How does a small helical protein grip a stretch of β-strands where greasy side chains sit among hydroxyls, charges and exposed backbone? That is the problem posed by this site on a nitrate reductase from Hyphomicrobiales, whose sequence here may represent a single domain.

Target sequence: MARLFFRRGSAGEAAPDAARELAAKARALLGVGEETTISISEIACGDPACGGAETVVLVMRPGRRTEAAKLMKPLSTVTDAELAEALQPLLDVTA

The starting minibinder, 63 residues long: SVGDGINALVDIVADYAPHHPRKVRALRIRLHDMARRDAAAGLSPAEIIQNAEAIIREFLRNQ

In silico complex, binder last:
């Protein structure tokens, strides 16, 4: 009953703590500002190949195609190192 | 755009349901329709994606 409305934000204040933290880490790793929306989604699947759930990181930059990184595991199990590895193809060529 | 984000999520769902193309197409249409209405209601892209994720979660659970 008490959670009828959600506040909006780039990291999503209504999102679970794990998703909010992962989005903040993704933002820092990508070096993007508040104009970029980062969304963390967990997609449950019935296929054993996905391990029961998959974590998707969406990066929505203004004027650019939406980019996605996925990890074949539940959101709560994603480590900082795994996030960094999954985001590596989305990094521009910056030294 | 939010629409590109929804397409990305649906493409992932399609990979897990290759034998259900009609159900996936119906899901895609439903999510785009919802996103248009949510955007008109003033929801942010992040909020719209959260709503889409919830619908996808229920879709996959009910298969």

The binder meets the site mainly through its first and third helices. Each variant is built on the best design so far, called the parent sequence, and compared with it. All structures and binding outcomes here are computer predictions, not measurements.

## Glu47Asp

Does it help to shorten binder Glu47, which only grazes target Phe6 from the third helix? Predicted binding is essentially unchanged, and the parent sequence stays. Asp47 has no lasting contact, and although binder Glu53 gains hydrogen bonds to target Ser39 and Ser41, they bring no evident benefit.

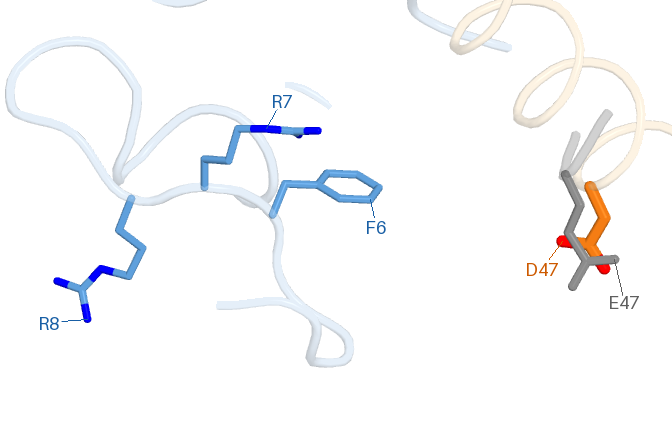
Glu47Asp, with the old side chain in gray, the new one in orange, and target Phe6, Arg7 and Arg8 in blue. Each close-up shows one of several predicted models, with close polar atoms joined by dashes; a bond that most other predictions lack is treated as absent in the text.

## Gly5Ala

What about adding a methyl group at binder Gly5, where the first helix brushes target Leu58 and Thr66? The change is predicted to be neutral and is not kept. Ala5 meets target Met60 and Thr66, with a backbone hydrogen bond to the latter, but these contacts apparently add little.

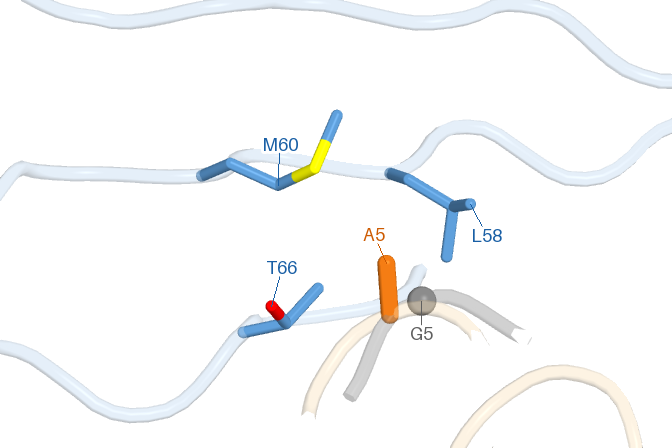
Gly5Ala beside target Leu58, Met60 and Thr66.

## Gly5Ile

How does isoleucine fare in place of that same glycine, next to target Leu58 and Thr66? It is predicted to impair binding, so Gly5 stays. No reliable bound arrangement emerges; perhaps the gap admits a methyl group but not a bulky branched chain.

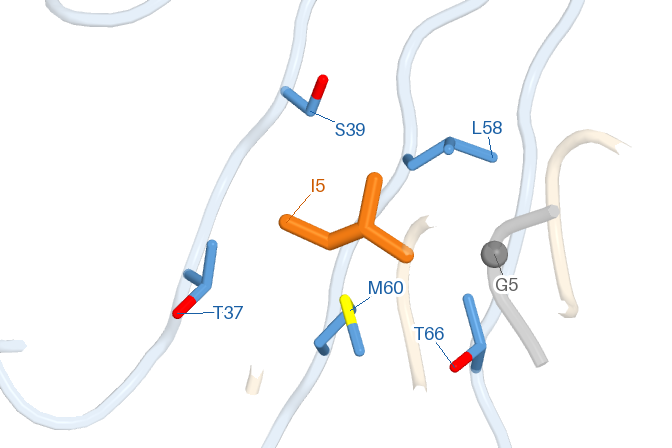
Gly5Ile with target Thr37, Ser39, Leu58, Met60 and Thr66.

## Asp4Glu

Binder Asp4, in the first helix, only skims target Arg65 and Thr66. What does an extra methylene do? It is predicted to improve binding, and Glu4 enters the parent sequence. The glutamate lies against target Arg65 and hydrogen-bonds to the Thr66 backbone, probably thanks to its longer reach. Elsewhere, binder Ile49 and Leu60 loosen from target Ser39 and Ile43, respectively.

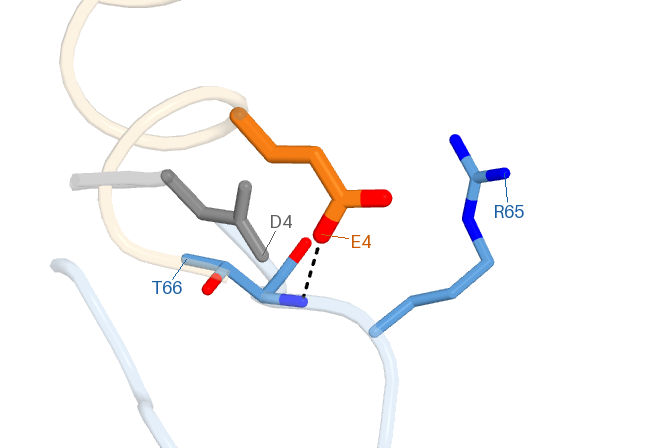
Asp4Glu next to target Arg65 and Thr66.

## Glu47Asp + Leu60Val

In the binder's third helix, Glu47 now has no stable partner, while Leu60 lightly touches target residues Ile43 through Gly46. What if both shrink? The pair is predicted to impair binding and is dropped. Asp47 stays unengaged, and Val60 rests on target Ala44. Since Glu47Asp was neutral earlier, valine's shorter reach is the likelier cause.

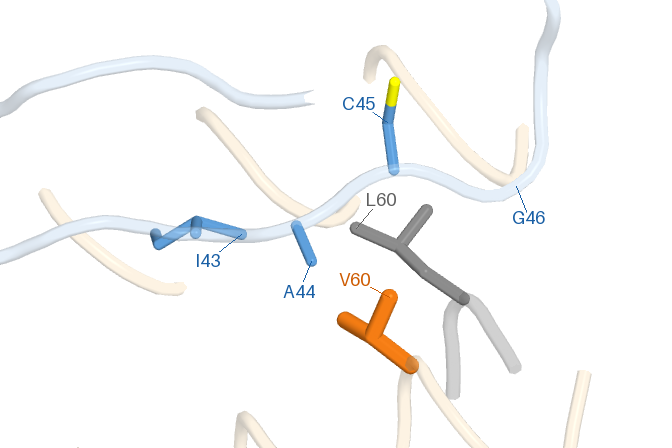
Leu60Val with target Ile43, Ala44, Cys45 and Gly46.

## Tyr16Lys

Binder Tyr16, in the first helix, currently lies across target Ile43, Ala44 and Cys45. What happens when lysine replaces it? Binding is predicted to improve, and the change is kept. Lys16 still contacts target Ile43 and hydrogen-bonds to the Gly52 backbone. A flexible chain tipped with an amine may suit this loop better than a rigid ring.

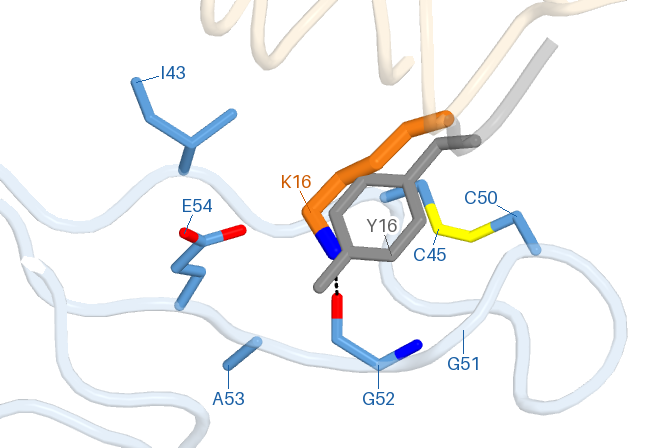
Tyr16Lys with target Ile43, Cys45, Gly52 and Glu54.

## Glu53Asp

Binder Glu53, in the third helix, hydrogen-bonds to target Ser39 and Ser41 and leans on the latter. How does a shorter acid compare? Aspartate is predicted to improve binding and carries forward. It retains only the Ser41 interactions, so contacts alone do not explain the gain; possibly a shorter chain costs less to hold still.

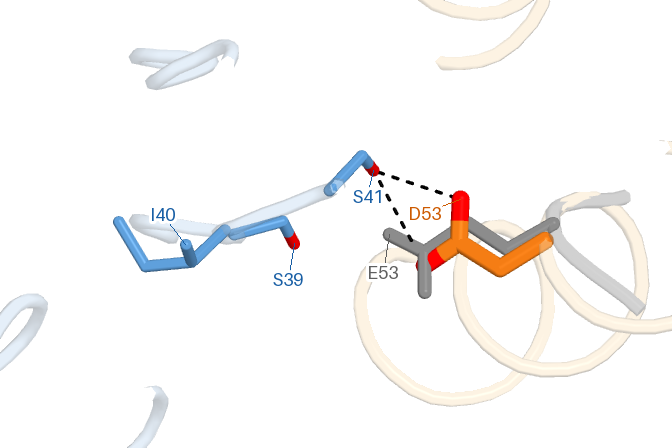
Glu53Asp beside target Ser39, Ile40 and Ser41.

## Ala8Ile

What does a larger side chain do at binder Ala8, in glancing contact with target Leu58 and Ala68? This first-helix change is predicted to improve binding and joins the parent sequence. Ile8 nestles among target Leu58, Thr66 and Ala68, likely burying more nonpolar surface. Meanwhile, binder Lys16 trades its bond to target Gly52 for a salt bridge with Glu54.

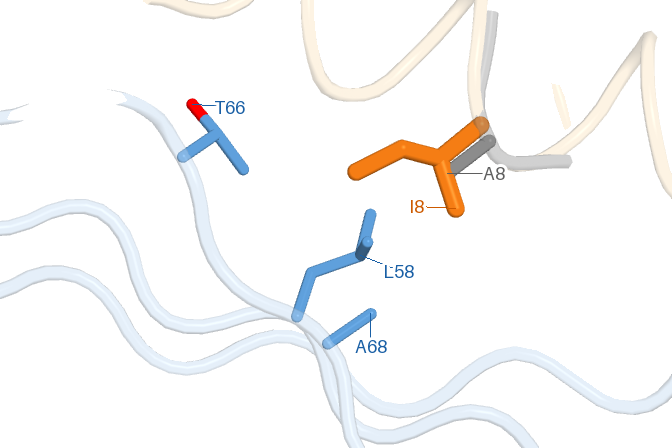
Ala8Ile with target Leu58, Thr66 and Ala68.

## Glu4Asp + Ile12Val

Binder Glu4 engages target Arg65 and Thr66, while binder Ile12, further along the first helix, sits against target Ile43, Val56 and Lys70. Does trimming a carbon from each matter? Predicted binding holds level, and neither change is adopted. Asp4 touches target Thr66 without the hydrogen bonds, and Val12 meets target Ile43, Glu54 and Lys70. Given glutamate's earlier advantage, the changes may offset each other, but this variant cannot separate them.

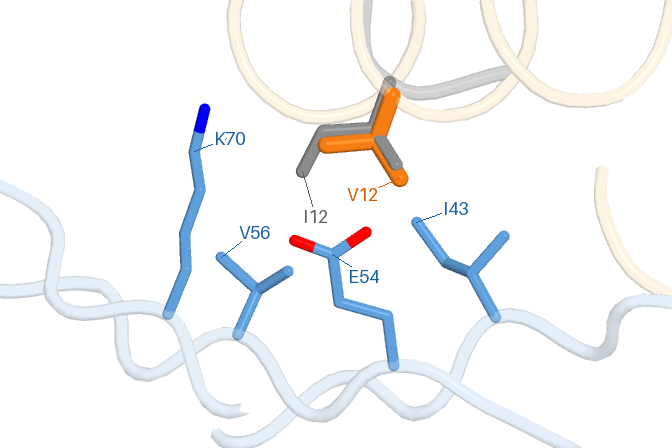
Ile12Val among target Ile43, Glu54, Val56 and Lys70.

## Asp15Arg + Leu60Met

Binder Asp15, in the first helix, has no persistent contact, and binder Leu60 just reaches target Ile43 and Ala44. What comes of reversing the charge of one and unbranching the other? Together they are predicted to improve binding, and both are kept.

Arg15 forms a salt bridge with target Glu54, though it also approaches the positive Lys70. Met60 spreads over target Ile43, Ala44 and Cys45, and binder Ile56 now meets Ile43 too. Binder Lys16 returns to target Gly52, leaving Cys45 and Glu54. The benefit could come from either change or both.

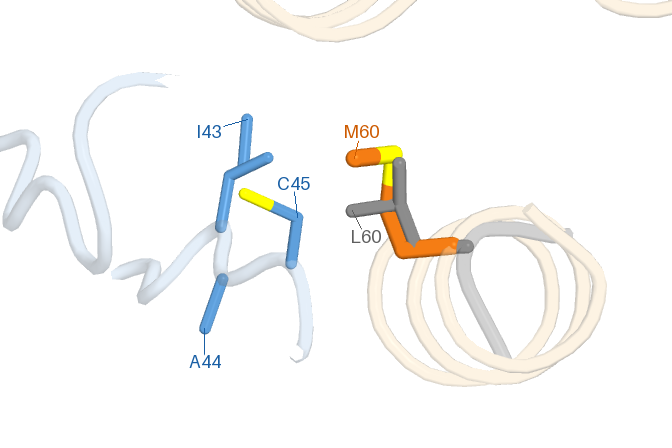
Leu60Met with target Ile43, Ala44 and Cys45, the old binder superimposed on the new pose.

## Glu4Pro

Binder Glu4 now makes a salt bridge with target Arg65 and a hydrogen bond to the Thr66 backbone. What if it becomes proline? Little difference in binding is predicted, and Glu4 remains. Pro4 scarcely reaches target Thr66, and binder Ser1 loses its backbone bond to that residue. Proline often suits the start of a helix, which might compensate.

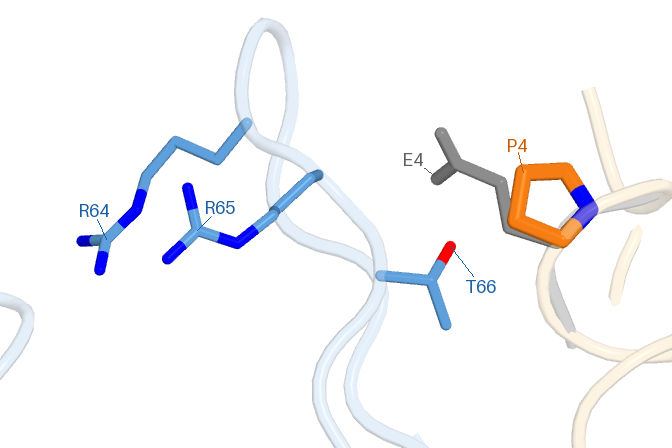
Glu4Pro near target Arg64, Arg65 and Thr66.

## Asp53Arg

How does arginine do in place of binder Asp53, which rests on and hydrogen-bonds to target Ser41? The swap is predicted to impair binding and is set aside. Arg53 still touches target Ser41 but bonds to the Ile40 backbone instead, while binder Glu4 loses its salt bridge with target Arg65. The long, positive side chain may nudge the binder out of position.

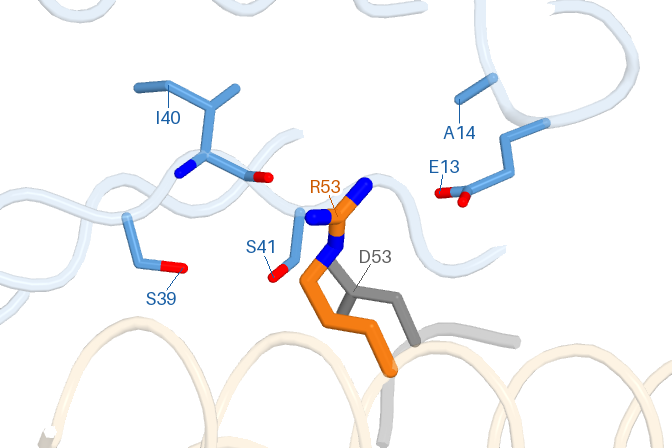
Asp53Arg with target Glu13, Ala14, Ser39, Ile40 and Ser41.

## Met60Phe

Binder Met60 covers target Ile43, Ala44 and Cys45. Does an aromatic ring make a difference? Predicted binding is comparable, so methionine stays. Phe60 keeps target Ala44 and Cys45 but gives up Ile43, while binder Lys16 gains contact with Cys45, plausibly an even trade.

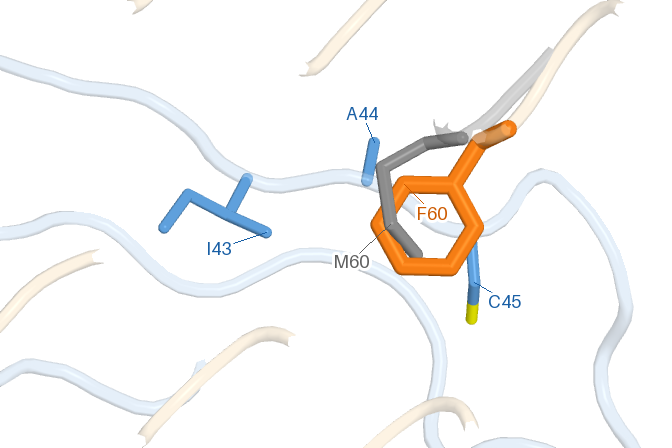
Met60Phe beside target Ile43, Ala44 and Cys45.

## Arg15Glu

What follows from reversing the charge of binder Arg15, which pairs with target Glu54 close to Lys70? The change is predicted to leave binding much as it was, and is not retained. Glu15 loses the salt bridge and sits near the like charge of target Glu54. That tolerance hints that Met60 contributed more to the earlier double change.

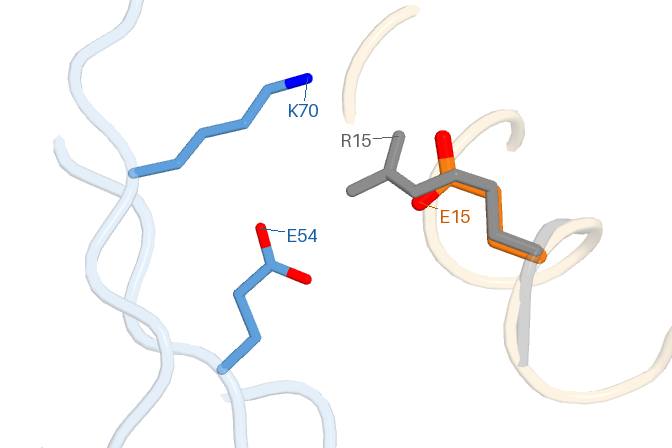
Arg15Glu with target Glu54 and Lys70.

## Gln50His

Binder Gln50, in the third helix, has no regular partner on the target. Does histidine alter anything? Predicted binding hardly moves, and the parent sequence stands. His50 finds no partner either, which probably explains the indifference.

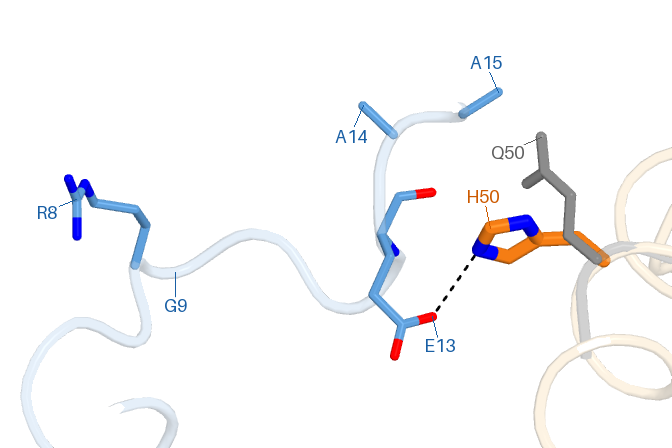
Gln50His with target Arg8, Gly9, Glu13, Ala14 and Ala15.

## Leu9Lys + Ile49Arg

Binder Leu9, in the first helix, contacts target Ser41, Ile43, Val56 and Leu58; binder Ile49, in the third, contacts target Ser39 and Leu58. What if both become positively charged? This variant is predicted to impair binding severely and is discarded. It cannot be placed reliably on the target. Burying charges against a nonpolar patch is the likely problem, though neither change can be blamed individually.

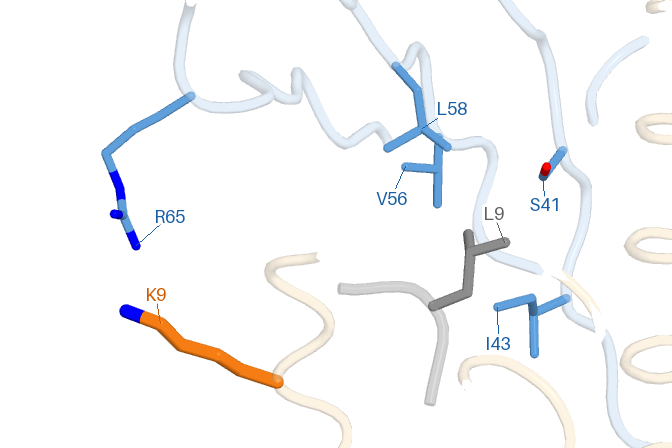
Leu9Lys with target Ser41, Ile43, Val56, Leu58 and Arg65, the variant overlaid on the pose of the parent sequence.

## Glu47Asn

Does a neutral amide matter in place of binder Glu47, which makes no sustained target contact? The predicted effect on binding is negligible, and glutamate stays. Asn47 is equally unengaged, suggesting, as aspartate did, that this position lies outside the working interface.

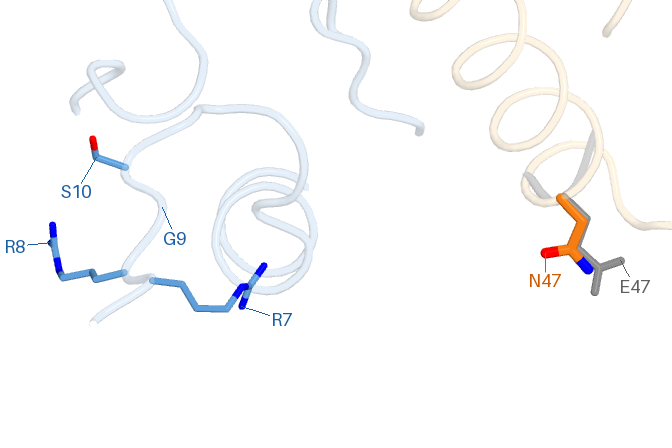
Glu47Asn with target Arg7, Arg8, Gly9 and Ser10.

## The resulting design

The best design of the series: SVGEGINILVDIVARKAPHHPRKVRALRIRLHDMARRDAAAGLSPAEIIQNADAIIREFMRNQ

It carries Asp4Glu + Ala8Ile + Asp15Arg + Tyr16Lys + Glu53Asp + Leu60Met. Together these changes are predicted to improve binding greatly over the start, and the interface is modelled with confidence.

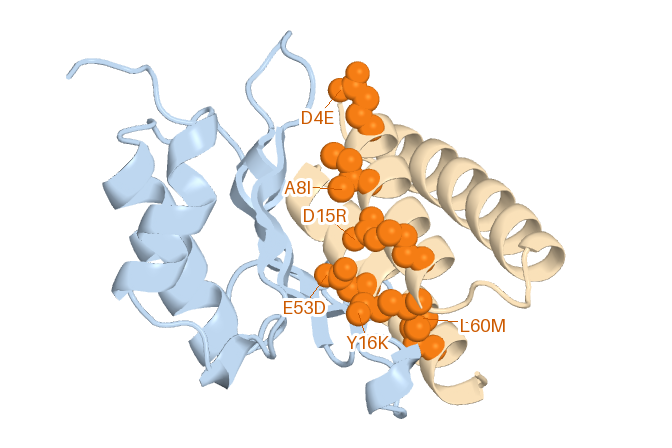
The final complex, with the target in pale blue, the binder in pale orange and the side chains that differ from the start as orange spheres.

## What this target wants

The predictions favor a nonpolar center. Binder Ile8, Leu9, Ile12, Val13, Ile49 and Ile56 cover the patch formed by target Ile43, Val56, Leu58 and Ala68. At binder position 60, methionine or phenylalanine extends that cover to target Ala44 and Cys45.

Around this center, they favor polar side chains of suitable length: binder Asp53 at target Ser41, binder Lys16 by target Gly52, and binder Glu4 at target Arg65 and Thr66, although proline does about as well there. Binder position 15 accepts either charge, and positions 47 and 50 seem to matter little.

The predictions argue against a bulky residue at binder position 5, arginine at 53, probably valine at 60 and, most strongly, positive charges at 9 and 49 together.